Biochemist: The target is a SnoaL-like domain-containing protein from Cyanobacteriota, with this sequence: MSKIDLVKKAFELVEANNVDDYIKGFTEDAIYKISNLDPVIGPAAIKEFAAPIMDNFTSVTHDIKNMWEQGDIVFAEMIVVYNRKDGKSFDIPALDIIEFEGDKVKKLQSFIDVSPIFA

The starting binder is a nanobody, numbered sequentially along its chain: QVQLVESGGGLVRPGGSLRLSCAASGSIQVILEMGWYRQAPGKQRELVARIRGLIVTDYADSVKGRFTISRDNAKNAVYLQMNSLKPEDTAVYYCNARIYSRSIRDYWGQGTQVTVSS

A model of the two together, with the target as the first chain:
Amino acid sequence: MSKIDLVKKAFELVEANNVDDYIKGFTEDAIYKISNLDPVIGPAAIKEFAAPIMDNFTSVTHDIKNMWEQGDIVFAEMIVVYNRKDGKSFDIPALDIIEFEGDKVKKLQSFIDVSPIFA
Amino acid sequence: QVQLVESGGGLVRPGGSLRLSCAASGSIQVILEMGWYRQAPGKQRELVARIRGLIVTDYADSVKGRFTISRDNAKNAVYLQMNSLKPEDTAVYYCNARIYSRSIRDYWGQGTQVTVSS
């Protein structure tokens, strides 16, 4: 399975709100870096960070525009569509840079402006 | 460091209303959860109401329909409107927040007494 295929499956797990299977794809010391926030380290902390935020949406979908794989690094350019439980919808451009160690994510850095979803 | 500053407790007659306020200050990147717990004499501390993220709310069954939690994101503040108060609501009310800044940590206020009595 290519690393691009692994990233696509990870996006499907996010879209299914399957946080438990999603975090299994990370190394124990994985770095989860979103925007200007300090990094979140490790699968347990990633779940604790993401779950209460994800509960605010009826759906989150990844409209993938382009993906590239170079060695252990995948780049994913996309529009992330957030549908919030109060009926608001946000289309937000994003670039993910995902570094693998074997078949597990060692670092995920997302360049995304999430400020609108918190407004 | 993060500090939680509570206000709004007091003595009220049954059927009355109170509004609790809690503001978080300090080094805050993301408020993951924020809300209120209470502890009555001889009882365990229990969840009253909380907001997870921005809009998702949880309420204890005993307060549903009477208490309303709301949030001012710009002020990092949460409010608990307590209506139709009963003697059973008598407790110390604690603000709690789960906040990410370098790490995920729980913070607690000092507590504010709510007494519902004739």

How does it sit?

Structural biologist: The nanobody's CDR1 and CDR3 meet the target's Leu37 to Val40 loop and the helix bearing Glu48, Phe49, Pro52 and Ile53. CDR2 gathers around target Asn56, reaching Arg84 to Asp86 and Phe118. Every structure here, and every gain, loss or lack of change, is computed rather than measured.

Biochemist: What does isoleucine 104 to tyrosine do in CDR3?

Structural biologist: Predicted affinity falls sharply. Ile104 rests against target Glu48 and Phe49, whereas the tyrosine design has no reliable placement. The ring may be too bulky here.

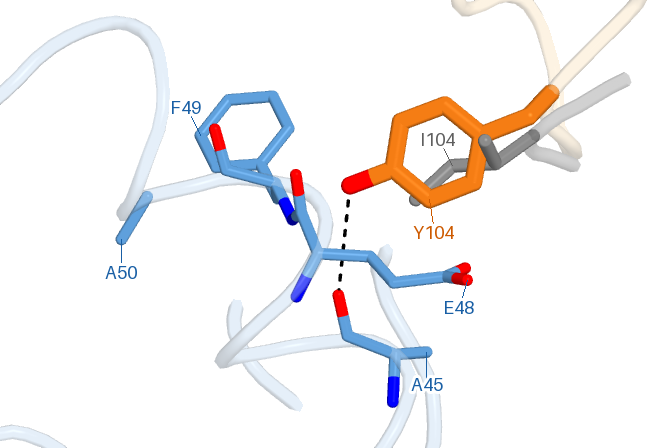
Isoleucine 104 to tyrosine near target Glu48 and Phe49, with the old side chain gray, the new one orange and target residues blue. Here and below, any dashes link polar atoms that lie close in one sampled model; only those that persist from model to model count as bonds in the text.

Biochemist: And valine 56 to threonine, in CDR2?

Structural biologist: Predicted binding is reduced. Val56 touches target Asn56 and hydrogen-bonds to it through the backbone. Threonine is similar in shape but polar, which may matter, though its complex is too uncertain to tell.

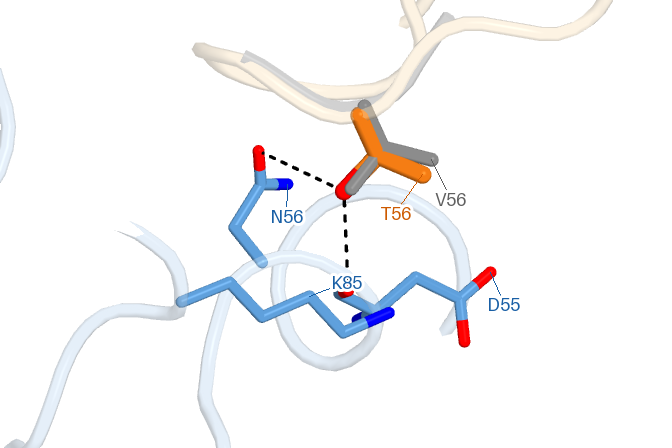
Valine 56 to threonine beside target Asp55, Asn56 and Lys85.

Biochemist: What about tyrosine 100 to phenylalanine, in CDR3?

Structural biologist: Predicted affinity rises greatly, and this design becomes the parent sequence. Both rings lie against target Asp38, Val40 and Phe49, but tyrosine's hydrogen bonds to the backbone of Asp38 and Pro39 disappear. Perhaps they do not repay the cost of taking a hydroxyl out of water.

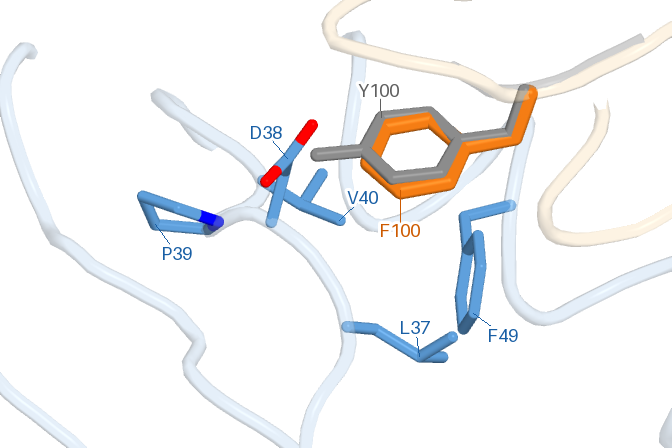
Tyrosine 100 to phenylalanine among target Asp38, Pro39, Val40 and Phe49.

Biochemist: How does glutamine 29 to leucine fare in CDR1?

Structural biologist: It brings a large fall in predicted affinity. Gln29 touches target Leu37 and Asp38 and hydrogen-bonds to the Asp38 backbone. Leucine's side chain cannot make such a bond, a possible reason the design finds no dependable pose.

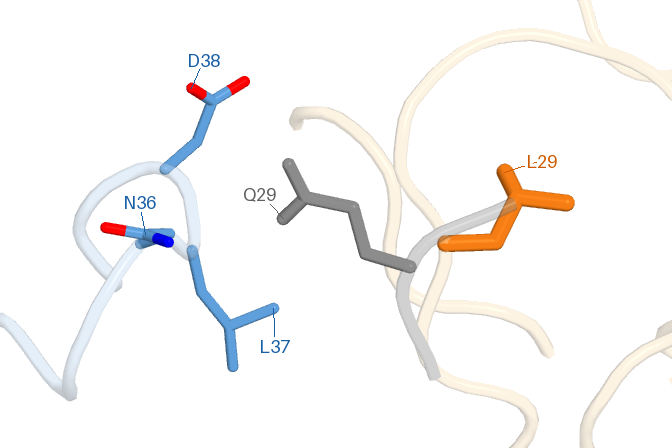
Glutamine 29 to leucine beside target Leu37 and Asp38.

Biochemist: Suppose isoleucine 55 to histidine, in CDR2, comes with phenylalanine 100 to valine.

Structural biologist: Predicted binding is greatly reduced, and the pose is unresolved. In the parent sequence, Ile55 lies against target Asn56 and Arg84 to Asp86, while Phe100 covers Val40 and Phe49. Either a more polar residue at 55 or a smaller one at 100 could be responsible.

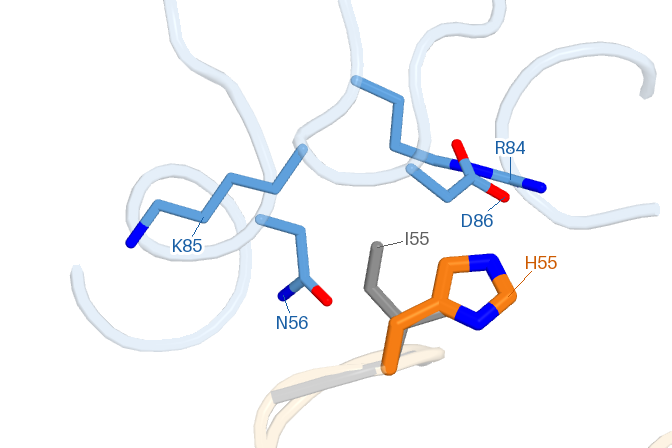
Isoleucine 55 to histidine, overlaid on the earlier pose, near target Asn56, Arg84, Lys85 and Asp86.

Biochemist: And glutamine 29 to aspartate with arginine 98 to leucine, in CDR3?

Structural biologist: Predicted affinity falls. Asp29 still touches target Leu37 and bonds to the Asp38 backbone, but puts two negative charges close together. Leu98 loses arginine's salt bridge to target Glu48. Either could hurt, despite a new contact between binder Arg52 and target Pro52.

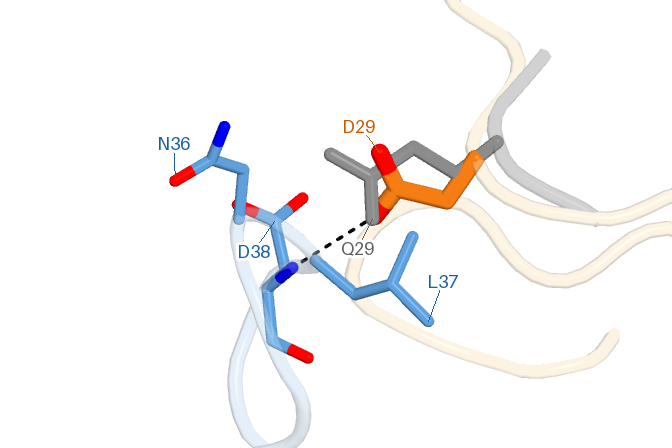
Glutamine 29 to aspartate beside target Leu37 and Asp38.

Biochemist: What happens with isoleucine 104 to asparagine?

Structural biologist: Predicted binding is much reduced. Asn104 hydrogen-bonds to the backbone of target Ala45 but gives up the contacts with Glu48 and Phe49. Together with the tyrosine result, this suggests a preference for a medium-sized nonpolar side chain.

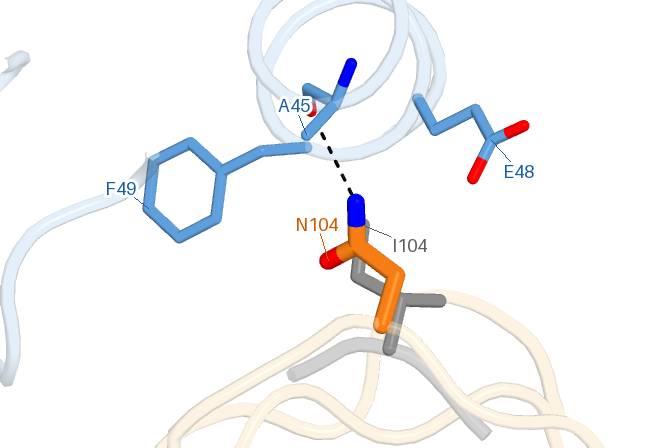
Isoleucine 104 to asparagine near target Ala45, Glu48 and Phe49.

Biochemist: How about valine 30 to lysine in CDR1, with arginine 52 to aspartate in CDR2?

Structural biologist: Predicted affinity falls steeply, with no trustworthy pose. Val30 normally touches hydrophobic target Leu37 and Phe49, and Arg52 forms a salt bridge with target Asp55. Lysine might bury a charge and aspartate might repel Asp55, but their effects cannot be separated.

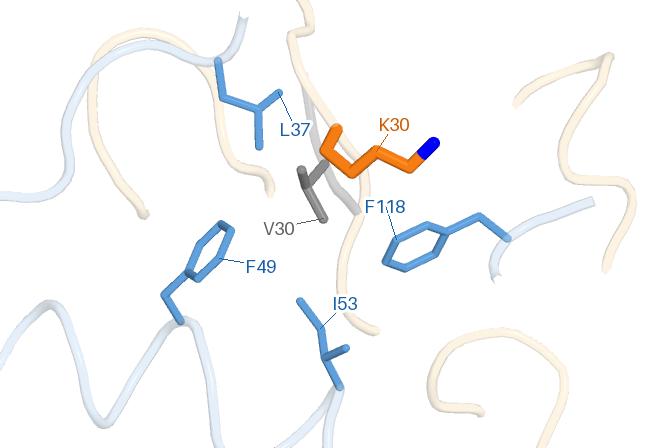
Valine 30 to lysine, overlaid on the earlier pose, near target Leu37 and Phe49.

Biochemist: What does glutamate 33 to tyrosine do in CDR1?

Structural biologist: Predicted binding is improved, so the mutation joins the parent sequence. Glu33 only grazes target Pro52, while Tyr33 settles against it. Aromatic rings often pair well with proline, which may explain the gain.

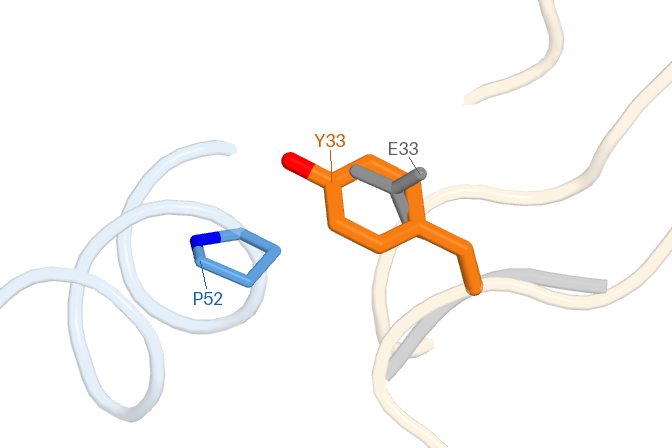
Glutamate 33 to tyrosine beside target Pro52.

Biochemist: And taking that tyrosine 33 to valine?

Structural biologist: Predicted affinity falls. Valine still touches target Pro52, presumably with less surface. Elsewhere, binder Val56 gains contact with target Asp55, but Leu54 stops nestling against target Asn56 and the Arg98 salt bridge is lost.

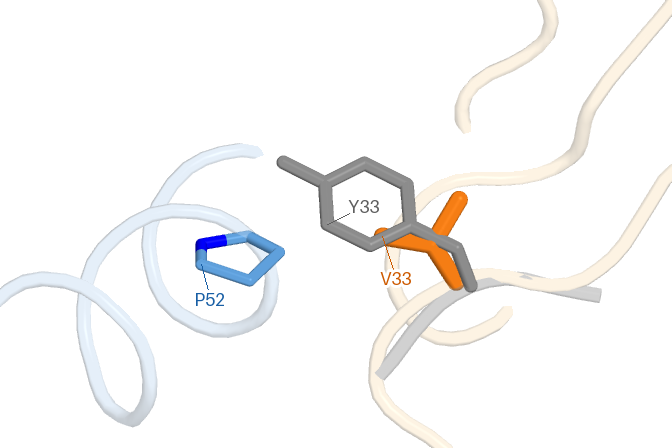
Tyrosine 33 to valine beside target Pro52.

Biochemist: What about leucine 54 to isoleucine in CDR2, with arginine 102 to glycine in CDR3?

Structural biologist: Predicted affinity rises, and both mutations are carried forward. Ile54 keeps leucine's contacts with target Asn56 and Phe118 and adds Phe57, Arg84 and Ile117. Gly102 retains the backbone hydrogen bond to target Asp38, and binder Arg52 now touches target Pro52. A snugger fit at 54 is plausible, but neither mutation is tested alone.

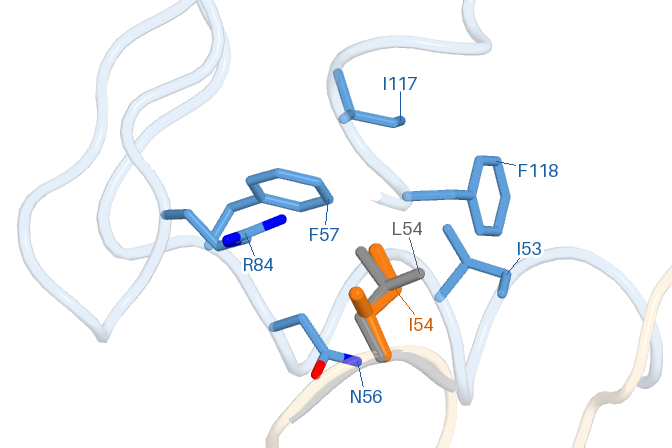
Leucine 54 to isoleucine among target Asn56, Phe57, Arg84, Ile117 and Phe118.

Biochemist: How does valine 30 to tyrosine compare?

Structural biologist: Predicted binding is reduced. Tyr30 leaves target Leu37, touches Phe49, Ile53 and Phe118, and hydrogen-bonds to the Phe49 backbone. Binder Leu32 trades Phe49 and Ile53 for Glu48, Ile54 picks up Ile53, and Arg52 leaves Pro52. The ring seems to win its contacts by displacing its neighbors.

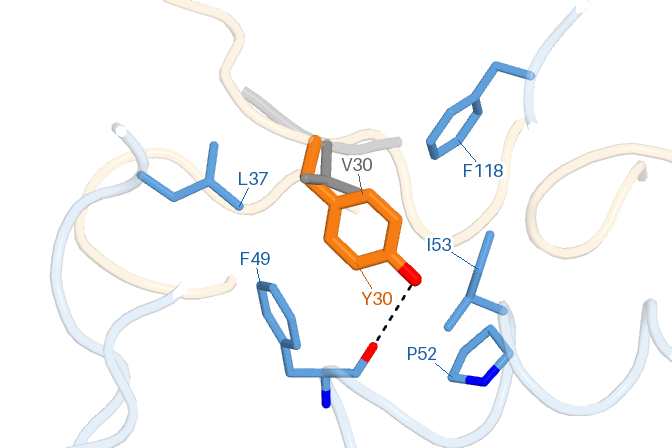
Valine 30 to tyrosine among target Leu37, Phe49, Ile53 and Phe118.

Biochemist: And leucine 32 to valine, in CDR1?

Structural biologist: The fall in predicted affinity is large. Leu32 spans target Phe49, Pro52 and Ile53, while valine reaches only Pro52, which binder Arg52 no longer touches. Valine is probably too short to cover this hydrophobic helix face.

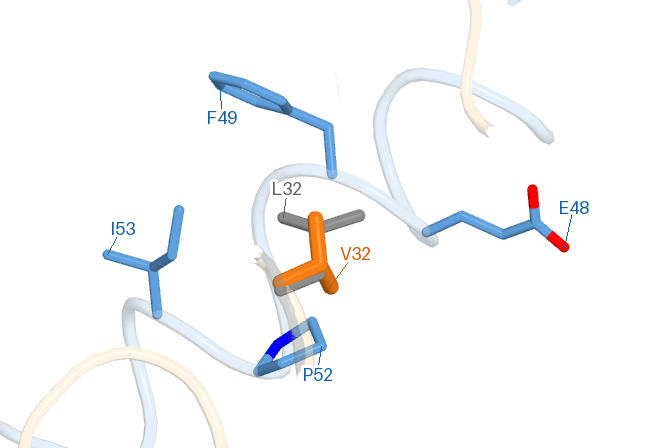
Leucine 32 to valine near target Phe49, Pro52 and Ile53.

Biochemist: What follows from glycine 53 to aspartate, in CDR2?

Structural biologist: Predicted binding is sharply reduced, and the design cannot be placed with confidence. Gly53 just brushes target Pro52, Ile53 and Asn56. There may be little room for a side chain, or the loop may need glycine's backbone freedom.

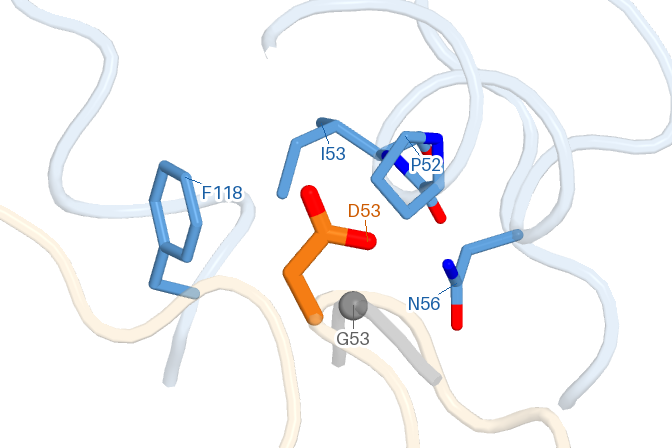
Glycine 53 to aspartate, overlaid on the earlier pose, near target Pro52, Ile53 and Asn56.

Biochemist: How about tyrosine 33 to arginine?

Structural biologist: Predicted affinity falls. Arg33 makes no consistent contact with the target, and binder Arg52 also loses touch with target Pro52. Tyrosine outdoes glutamate, valine and arginine here, suggesting that the proline suits a broad, uncharged ring.

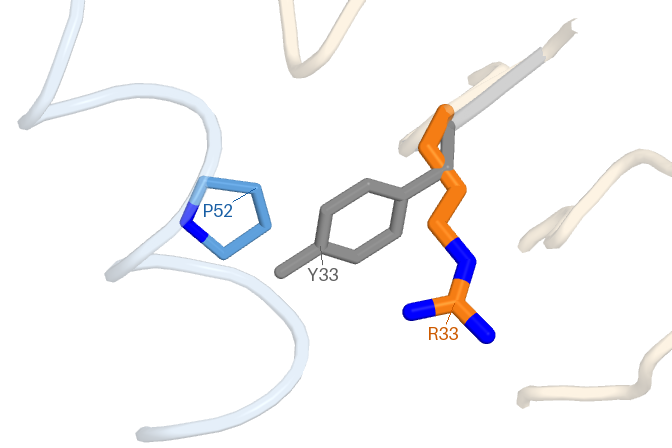
Tyrosine 33 to arginine beside target Pro52.

Biochemist: And glycine 53 to serine with isoleucine 54 to valine?

Structural biologist: Predicted binding is greatly reduced. Ser53 presses against target Ile53, while Val54 loses Phe57, Ile117 and the backbone hydrogen bond to Asn56. Binder Arg52 also leaves target Pro52. Crowding at 53, a shorter reach at 54, or both could account for it.

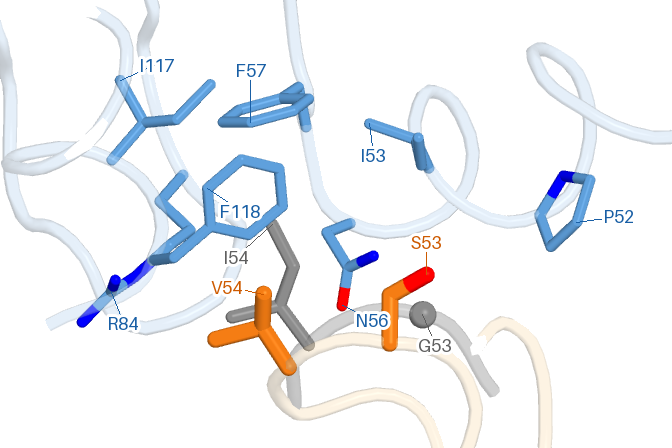
Glycine 53 to serine and isoleucine 54 to valine near target Ile53, Asn56, Phe57 and Ile117.

Biochemist: What does arginine 52 to serine do?

Structural biologist: Predicted affinity falls a long way. Ser52 hydrogen-bonds to target Asn56 but loses the Asp55 salt bridge and the Pro52 contact. Binder Val30 and Leu32 also leave target Phe49, and Ile54 loses its backbone bond to Asn56. Arginine's length and charge appear to steady the wider interface.

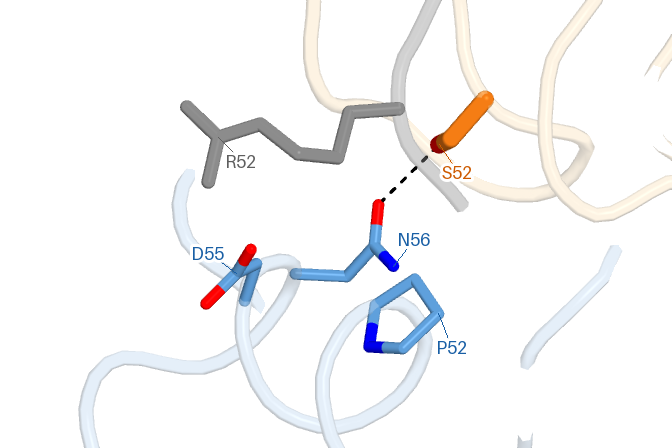
Arginine 52 to serine near target Pro52, Asp55 and Asn56.

Biochemist: And glycine 102 to glutamine?

Structural biologist: Predicted binding is essentially unchanged, and the parent sequence keeps glycine. Arginine, glycine and glutamine all bond to target Asp38 through their backbone, so the side chain probably matters little.

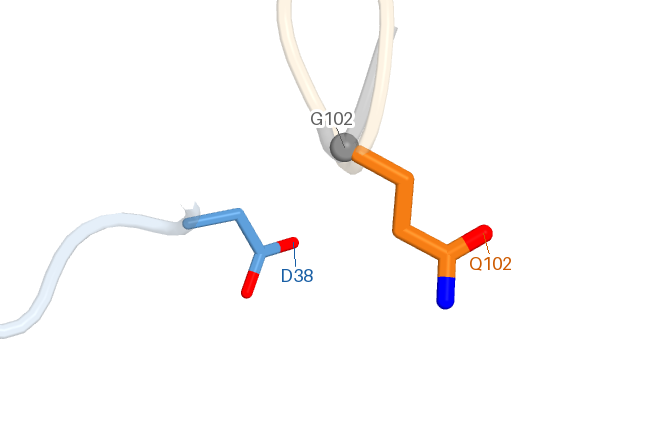
Glycine 102 to glutamine beside target Asp38.

Biochemist: Which design is best overall?

Structural biologist: The one combining glutamate 33 to tyrosine, leucine 54 to isoleucine, tyrosine 100 to phenylalanine and arginine 102 to glycine. Its predicted binding is greatly improved over the start, and its interface is modelled with confidence. Its sequence is: QVQLVESGGGLVRPGGSLRLSCAASGSIQVILYMGWYRQAPGKQRELVARIRGIIVTDYADSVKGRFTISRDNAKNAVYLQMNSLKPEDTAVYYCNARIFSGSIRDYWGQGTQVTVSS

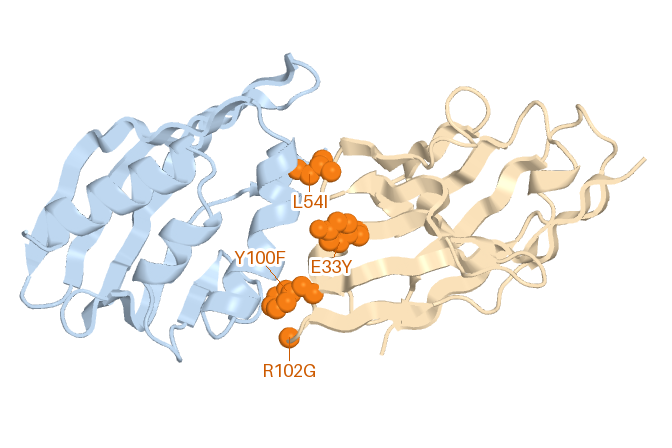
The final complex, with the target pale blue, the binder pale orange and side chains that differ from the start as orange spheres.

Biochemist: So what does this target want from a binder?

Structural biologist: The predictions favor well-fitted nonpolar side chains around target Phe49: valine at binder position 30, leucine at 32, phenylalanine at 100 and isoleucine at 104. They favor tyrosine at 33 against target Pro52, glutamine at 29 beside Asp38, and arginine at 52 paired with Asp55. In CDR2, they support glycine at 53 and valine at 56, near target Asn56. Isoleucine at 54 and 55 and the Arg98 salt bridge to target Glu48 also belong to the best interface, though their evidence comes from paired mutations. Position 102 appears tolerant.

The predictions argue against bulky rings at 30 or 104, shorter side chains at 32 or 52, charge at 33 or 53, and trading close nonpolar contact for a hydrogen bond.